Interviewer: What is the target, and where does the binder sit?

Designer: It is the UPF0102 protein EOI86_13195 from Alphaproteobacteria. The binder, a nanobody, sits across a strand and neighbouring helices. All structures and outcomes here are a structural model's predictions, plausible but never measured.

Interviewer: The target sequence is: MSDTRKQAERRGRWAETFAFLYLVAKGYRPVARRLKTPVGELDLVMRRGEILAVVEVKARPSLDLAAEAISPRQWQRLMRAVEWLTAGRPALARLAIRFDAVLVSGVSIRHVKDAWRP

The starting nanobody, numbered sequentially rather than by an antibody scheme, is: QVQLQESGGGLVQAGGSLRLSCTVSGRISEYSNLGWFRQAAGKGREFVAAMSLYFGRTYHTDSVKGRFTISKDSAKNTMYLQMNSLKPEDTAVYYCAHNSRTIGGVAEKFMDNWGQGTQVTVSS

Computed backbone of the complex, before any changes:
Amino acid sequence: MSDTRKQAERRGRWAETFAFLYLVAKGYRPVARRLKTPVGELDLVMRRGEILAVVEVKARPSLDLAAEAISPRQWQRLMRAVEWLTAGRPALARLAIRFDAVLVSGVSIRHVKDAWRP
Amino acid sequence: QVQLQESGGGLVQAGGSLRLSCTVSGRISEYSNLGWFRQAAGKGREFVAAMSLYFGRTYHTDSVKGRFTISKDSAKNTMYLQMNSLKPEDTAVYYCAHNSRTIGGVAEKFMDNWGQGTQVTVSS
């Protein structure tokens, strides 16, 4: 594994941990982290009240670059993954699902609620 | 713009059945949520039953589970609430409601559009 790939993996894990702690501080409670499903991985699934936030974390040199990093096809895959997650879990299944992004650039962080709708 | 109209309410004896209809004018998307709520005199409005169209799931509050069934006829753009084994405590104004702003999410606070209500009275 190249040093560049190892550095990218560390940045991604750090950014996910930063996003997680940031959202906990905002009153979100964890439901899942780095959850593998048959259709892909969910970075963070967090709950606050009646909202189930499916959160994609992107780390880039600037917040503008991070905002451009998530394609519509990736969002559609995340919707199928959360459908899988909530199947057979009635308490989660009745919540309103919202697709969010958390954008990270160094120590700068921006939570974009409702970043995608189908 | 989605407009909702309830029908099928009335007076029925305990143990009887009624079928409420909610006719929707306007476009329902595959991401819509549709629900039934009720409000007894002097009380707050409470959740009865709902369906999430995207997930194909239905939900019922515990007190009506097994007695009420929510369904939809896509050809007629109409949602139904089949109410069996009615009890006097089911007496209320019944409202249908709709939202398409959220995927899932059937709680009252997510509903954008409401019908006018239809009275159901269950006598002993």
């Amino acid at each position: 594994m190249s040093d560049t790939r190892k550095q990218a993996e560390r940045r991604g894990r750090w950014a996910e941990t930063f996003a997680f702690l940031y959202l906990v501080a905002k009153g979100y409670r964890p439901v899942a982290r780095r959850l593998k499903t048959p259709v892909g991985e969910l970075d963070l699934v967090m709950r606050r009240g009646e909202i189930l936030a499916v959160v994609e974390v992107k780390a880039r040199p600037s917040l503008d670059l991070a905002a451009e990093a998530i394609s519509p096809r990736q969002w559609q895959r995340l919707m199928r993954a959360v459908e899988w997650l909530t199947a057979g879990r009635p308490a989660l299944a009745r919540l309103a699902i919202r697709f969010d992004a958390v954008l990270v650039s160094g120590v700068s962080i921006r939570h974009v609620k409702d970043a995608w709708r189908p | 713009q989605v407009q909702l109209q309830e029908s099928g309410g009335g007076l029925v004896q305990a143990g009887g059945s009624l079928r409420l209809s909610c006719t929707v004018s306007g476009r329902i998307s595959e991401y819509s949520n549709l629900g039934w709520f009720r409000q007894a005199a002097g009380k707050g409005r409470e959740f009865v039953a709902a369906m999430s169209l995207y997930f194909g799931r239905t939900y019922h509050t515990d007190s009506v589970k097994g007695r009420f069934t929510i369904s939809k006829d896509s050809a007629k753009n109409t949602m139904y609430l089949q109410m069996n084994s009615l009890k006097p405590e089911d007496t209320a104004v019944y409202y249908c409601a709709h939202n398409s702003r959220t995927i899932g999410g059937v709680a009252e606070k997510f509903m954008d559009n409401w019908g006018q209500g239809t009275q159901v009275t269950v006598s002993s």

What does I103P do, in the binder's CDR3 loop?

Designer: I103 rests against the target's M79, I97 and P118, and its backbone hydrogen-bonds to that of I97. Predicted binding is weaker with proline, and no reliable pose emerges. Proline lacks an amide hydrogen and restricts the backbone, which probably disrupts pairing with the target's strand.

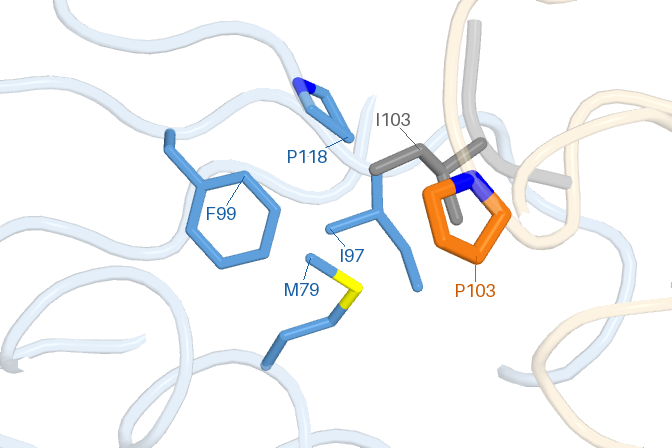
I103P near target M79, I97 and P118, with the old side chain gray, the new one orange and target residues blue. Each close-up shows one of several predicted models, with close polar atoms joined by dashes; the text goes by what most predictions agree on, which may be fewer bonds.

Interviewer: And R101N, in the same loop?

Designer: R101 only grazes the target's R117. The substitution is predicted to be neutral and is not kept. N101 makes a backbone hydrogen bond with R117, while the binder's R57 loses touch with target A93, so gain and loss may cancel.

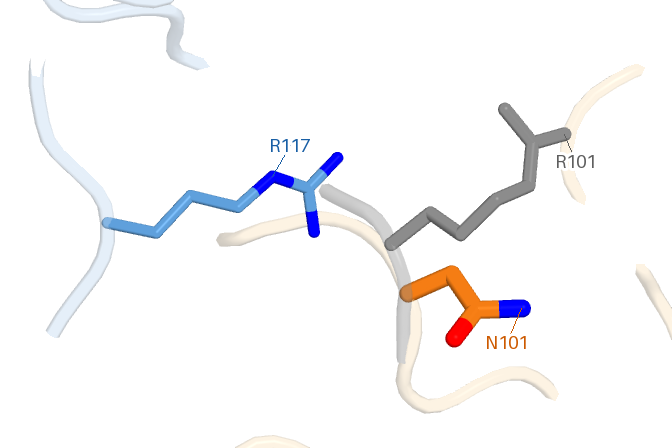
R101N beside target R117.

Interviewer: What about Y54R/G105S?

Designer: Y54, in CDR2, lies against target M79, and G105 forms a backbone hydrogen bond with target L95. This variant is expected to be a much weaker binder, and its placement is uncertain. A charge may suit methionine poorly, or serine may crowd the backbone pairing; neither is tested alone.

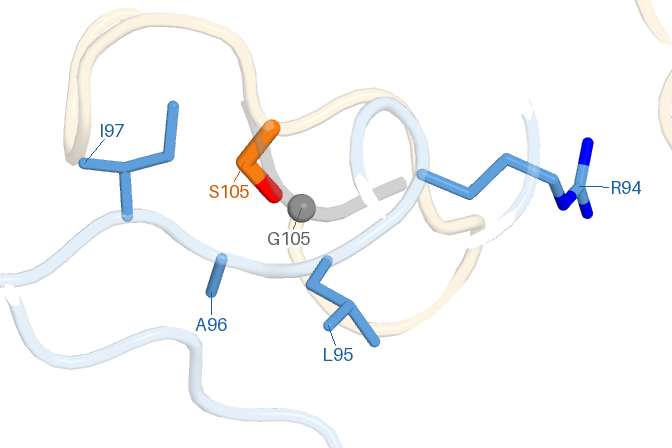
G105S with target R94, L95, A96 and I97.

Interviewer: How does I103W/G104V fare?

Designer: I103 holds the target's I97 and nearby side chains, while G104 brushes L95 and A96. The pair is predicted to destabilize the complex greatly, leaving no dependable pose. Both add bulk, perhaps where the loop must lie close to the strand.

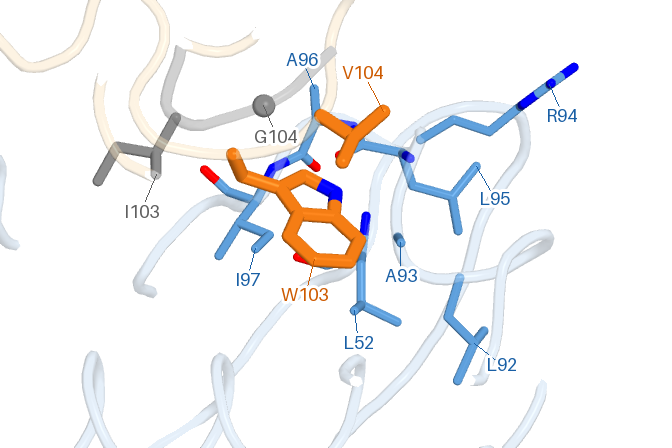
I103W/G104V laid onto the earlier design's pose, near target L95, A96 and I97.

Interviewer: What happens with T102Y?

Designer: T102, in CDR3, sits against target A96. Tyrosine is predicted to be beneficial, and this variant becomes the running best. Y102 still contacts A96, and in later comparisons also reaches R98. Its ring probably covers more of the strand than threonine can.

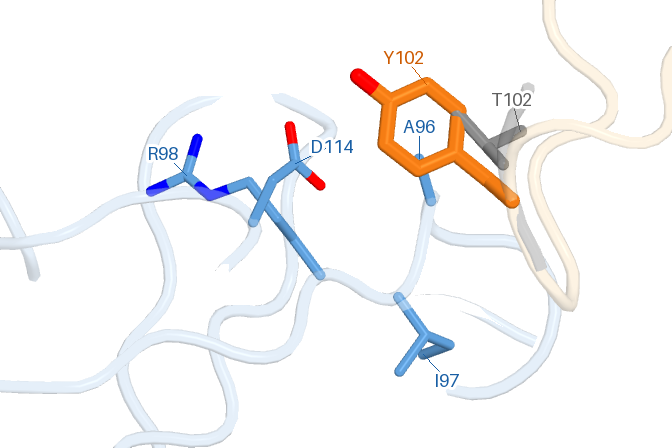
T102Y with target A96, I97, R98 and D114.

Interviewer: With Y102 in place, what does Y54I/Y59F do?

Designer: Both are in CDR2, where Y54 touches the target's M79 and E83, and Y59 its A93 and R94. Predicted binding is stronger, so both are carried forward. F59 keeps the same partners, suggesting the hydroxyl is dispensable. I54 hardly reaches M79, which the binder's F55 picks up and Y31 loses. Neither substitution can take the credit alone.

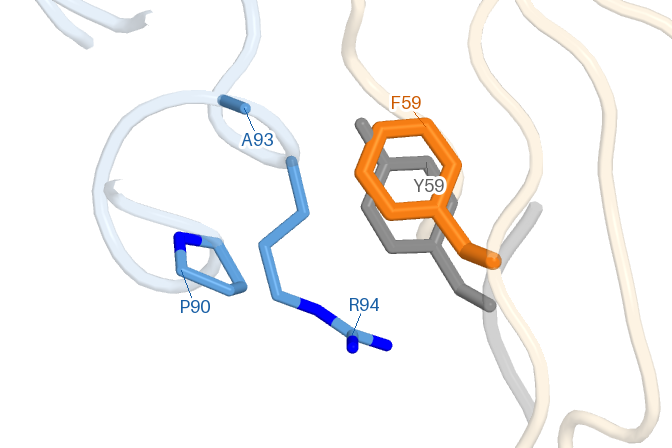
Y59F beside target P90, A93 and R94.

Interviewer: And F59I/Y102F?

Designer: F59 lies on target A93 and R94, and Y102 on A96 and R98. Together they are predicted to be strongly deleterious. I59 loses R94, F102 loses R98, and the binder's R57 leaves A93. Tyrosine's extra reach and a flat ring against arginine may both matter.

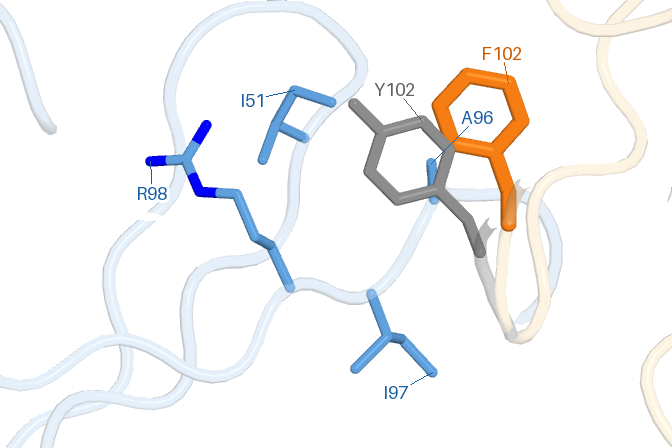
Y102F with target I51, A96, I97 and R98.

Interviewer: What about Y31R/F55Y?

Designer: Y31, in CDR1, touches target P118, and F55 touches M79 and E83. Predicted binding is far weaker. R31 keeps P118 and adds M79, but Y55 loses M79, and the binder's V106 loses target R94. Added polarity may be unwelcome on this largely hydrophobic patch, though either substitution could be responsible.

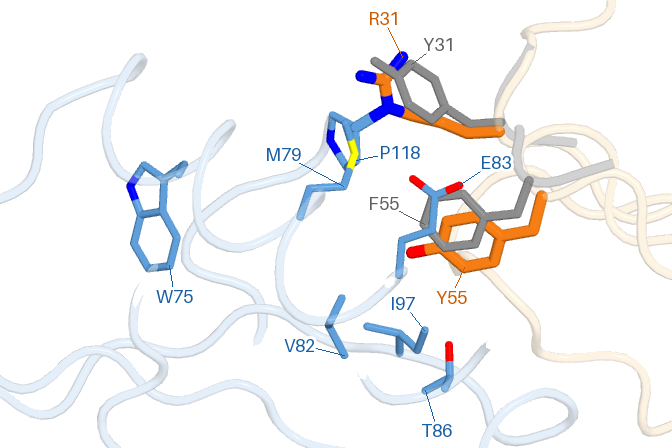
Y31R/F55Y around target W75, M79, E83 and P118.

Interviewer: What does R57S do?

Designer: R57, in CDR2, hydrogen-bonds to the target's T86 and the backbone of E83, and leans on T86 and A93. Serine is predicted to destabilize the complex severely. It makes no lasting contact, probably being too short to reach the helix, and the binder's Y31 regaining M79 does not compensate.

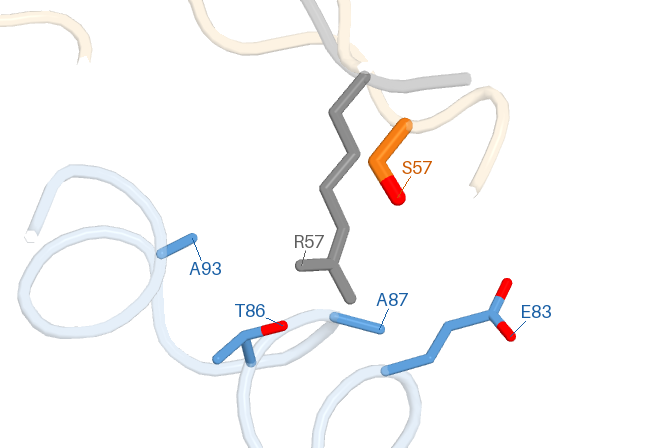
R57S with target E83, T86, A87 and A93.

Interviewer: How about Y102S/G104H?

Designer: Y102 covers target A96 and R98, while G104 skims the stretch from A93 to A96. The variant is expected to be a far weaker binder, with no trustworthy pose. Losing the ring may cost packing, and histidine may not fit where glycine does. As with valine, the change at 104 is not isolated.

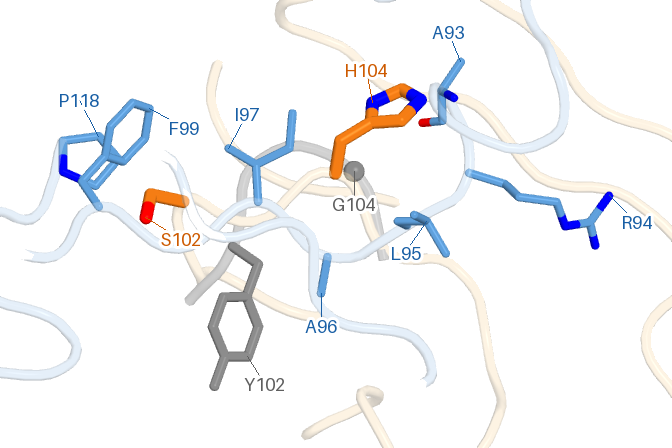
Y102S/G104H laid onto the earlier design's pose, near target A93 to I97.

Interviewer: And F59I/K109N?

Designer: F59 contacts target A93 and R94, and K109, in CDR3, just brushes E50. Predicted binding is much weaker. N109 remains marginal, while I59 trades R94 for P90 and R57 again loses A93. New contacts from the binder's F47 to R94 and F55 to I97 do not rescue it. The repeated pattern suggests, without proving, that 59 prefers a ring.

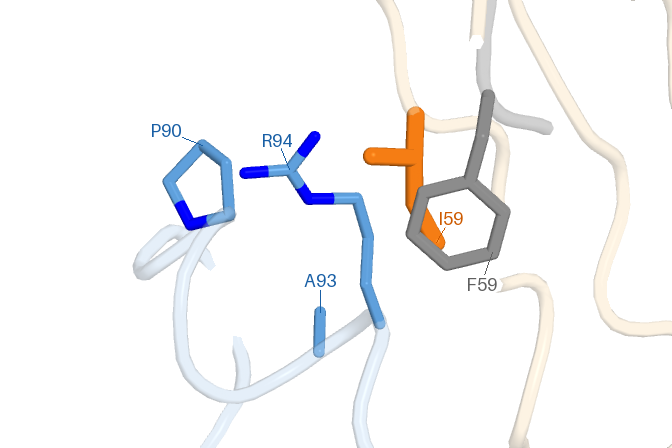
F59I beside target P90, A93 and R94.

Interviewer: What comes of Y31F/I54Y?

Designer: Y31 touches target P118, and I54 scarcely meets M79. The pair, which restores the original Y54, is predicted to stabilize the complex and becomes the running best. F31 holds P118, Y54 settles on M79, and both reach the target's W75. F55 gains I97, although I103 gives up side-chain contact with I97 and P118, and V106 leaves R94. An aromatic cluster around W75 plausibly explains the gain.

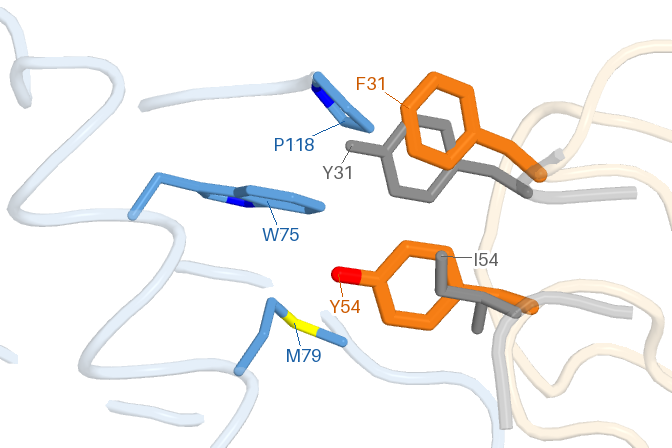
Y31F/I54Y with target W75, M79 and P118.

Interviewer: From there, what does S100E/Y102T do?

Designer: S100, in CDR3, has no stable target contact, and Y102 lies on A96 and R98. The variant is predicted to be highly deleterious. E100 finds no partner, T102 loses R98, and the binder's Y54 and I103 leave W75. New backbone hydrogen bonds to target R94 and R117 apparently cannot replace that packing.

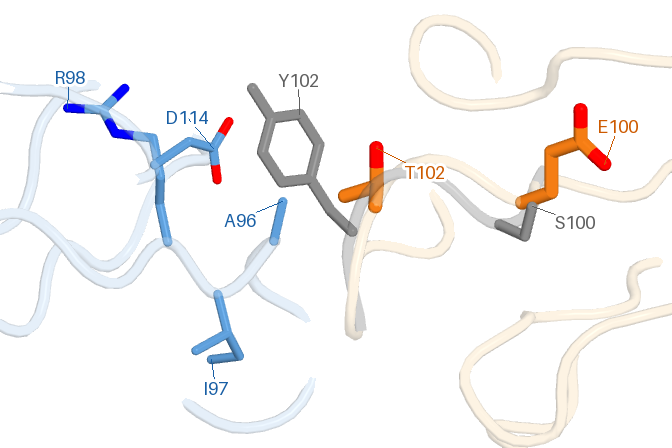
S100E/Y102T with target A96, I97, R98 and D114.

Interviewer: And S100E alone?

Designer: Again it replaces a serine with no regular partner. Predicted binding is weaker, though less so than with Y102T added, which supports the value of Y102. E100 remains out of contact, yet Y54 and I103 again leave target W75. Glutamate may shift the loop indirectly.

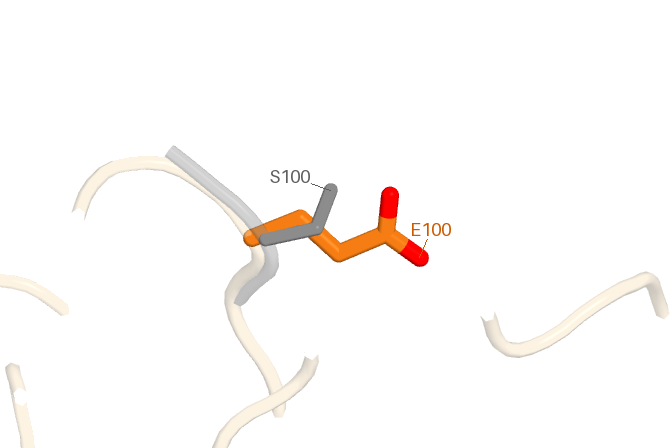
S100E, with no target residue close enough to be drawn.

Interviewer: What about R57W?

Designer: R57 hydrogen-bonds to target T86 and the E83 backbone, and touches A93. With tryptophan, the design is expected to be a weaker binder. W57 lies against T86, A87 and A93 without those hydrogen bonds, and Y54 loses W75. Packing may partly substitute for them, which would explain a smaller predicted penalty than serine's in the earlier design.

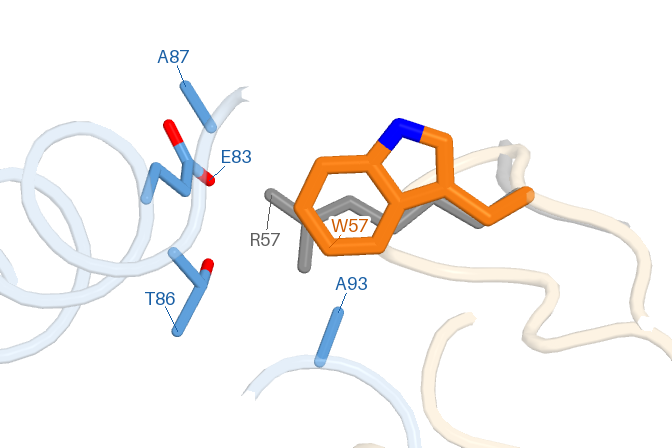
R57W with target E83, T86, A87 and A93.

Interviewer: How does F55L/Y102T do?

Designer: F55 spans the target's M79, E83 and I97, and Y102 its A96 and R98. They are predicted to destabilize the complex substantially. L55 touches only A93, and T102 only A96. Y54 moves from W75 to E83, and R57 loses its bond to the E83 backbone. The ring at 55 may help position CDR2, but Y102T probably shares the blame.

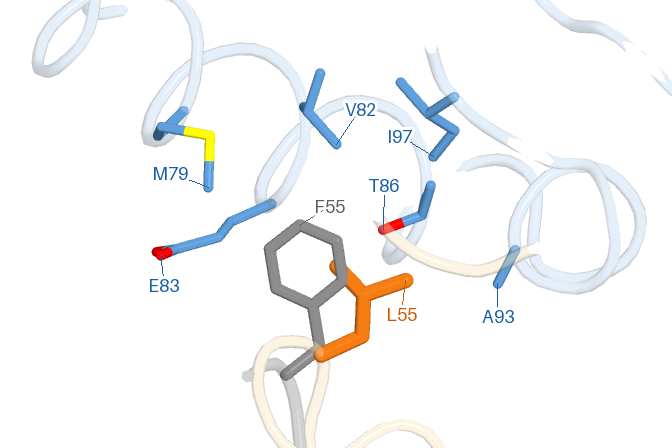
F55L among target M79, E83, A93 and I97.

Interviewer: And Y102T/I103L?

Designer: Y102 rests on target A96 and R98; I103 touches W75 and M79 and pairs with the I97 backbone. Predicted binding is weaker. L103 preserves that pairing and contacts M79, I97 and F99, while the binder's G105 and V106 gain backbone bonds. However, T102 loses R98, and F31, Y54 and residue 103 all lose W75, which may outweigh the gains.

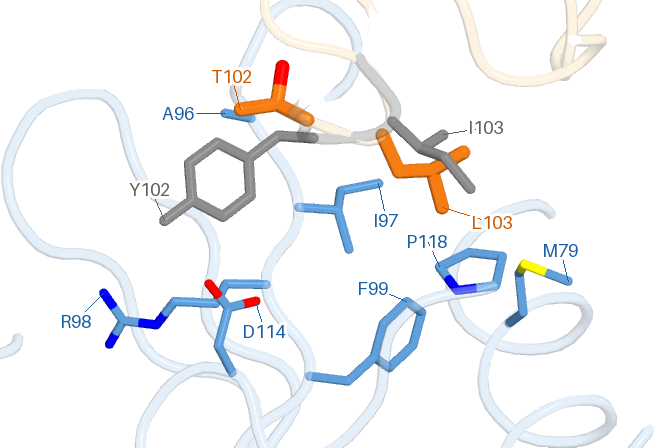
Y102T/I103L near target M79, A96, I97, R98 and F99.

Interviewer: Which design is best overall?

Designer: The one carrying Y31F/Y59F/T102Y. It is expected to be a much stronger binder than the start, with moderate confidence in the modelled interface. Its sequence is: QVQLQESGGGLVQAGGSLRLSCTVSGRISEFSNLGWFRQAAGKGREFVAAMSLYFGRTFHTDSVKGRFTISKDSAKNTMYLQMNSLKPEDTAVYYCAHNSRYIGGVAEKFMDNWGQGTQVTVSS

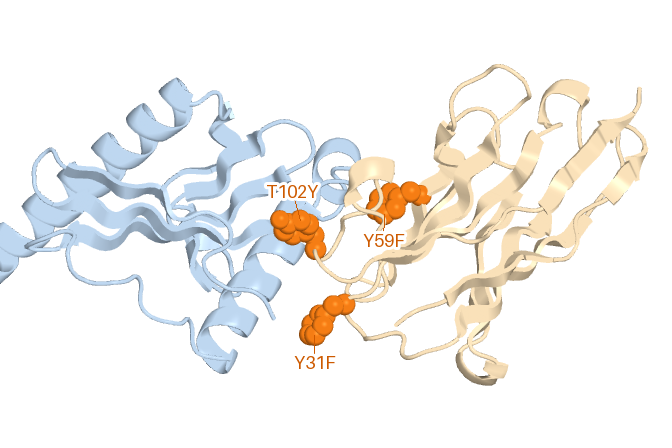
The final complex, with the target pale blue, the binder pale orange and side chains that differ from the start as orange spheres.

Interviewer: So what does this target want from a binder?

Designer: The predictions favor aromatic rings at binder positions 31, 54 and 55, covering the target's W75, M79 and P118. They favor arginine at 57 for hydrogen bonds to the helix bearing E83 and T86, phenylalanine at 59 against A93 and R94, and tyrosine at 102 over A96 and R98. Isoleucine at 103 supplies hydrophobic packing and backbone pairing with I97. F110 stays on the target's E50, I51 and A96, though it is never varied.

They disfavor proline at 103, glutamate at 100, serine or tryptophan at 57, and threonine at 102. On less certain evidence from paired substitutions, they also argue against losing the rings at 55 and 59, adding polarity around M79, or putting bulk at 103 to 105, where the loop runs close to the target's strand.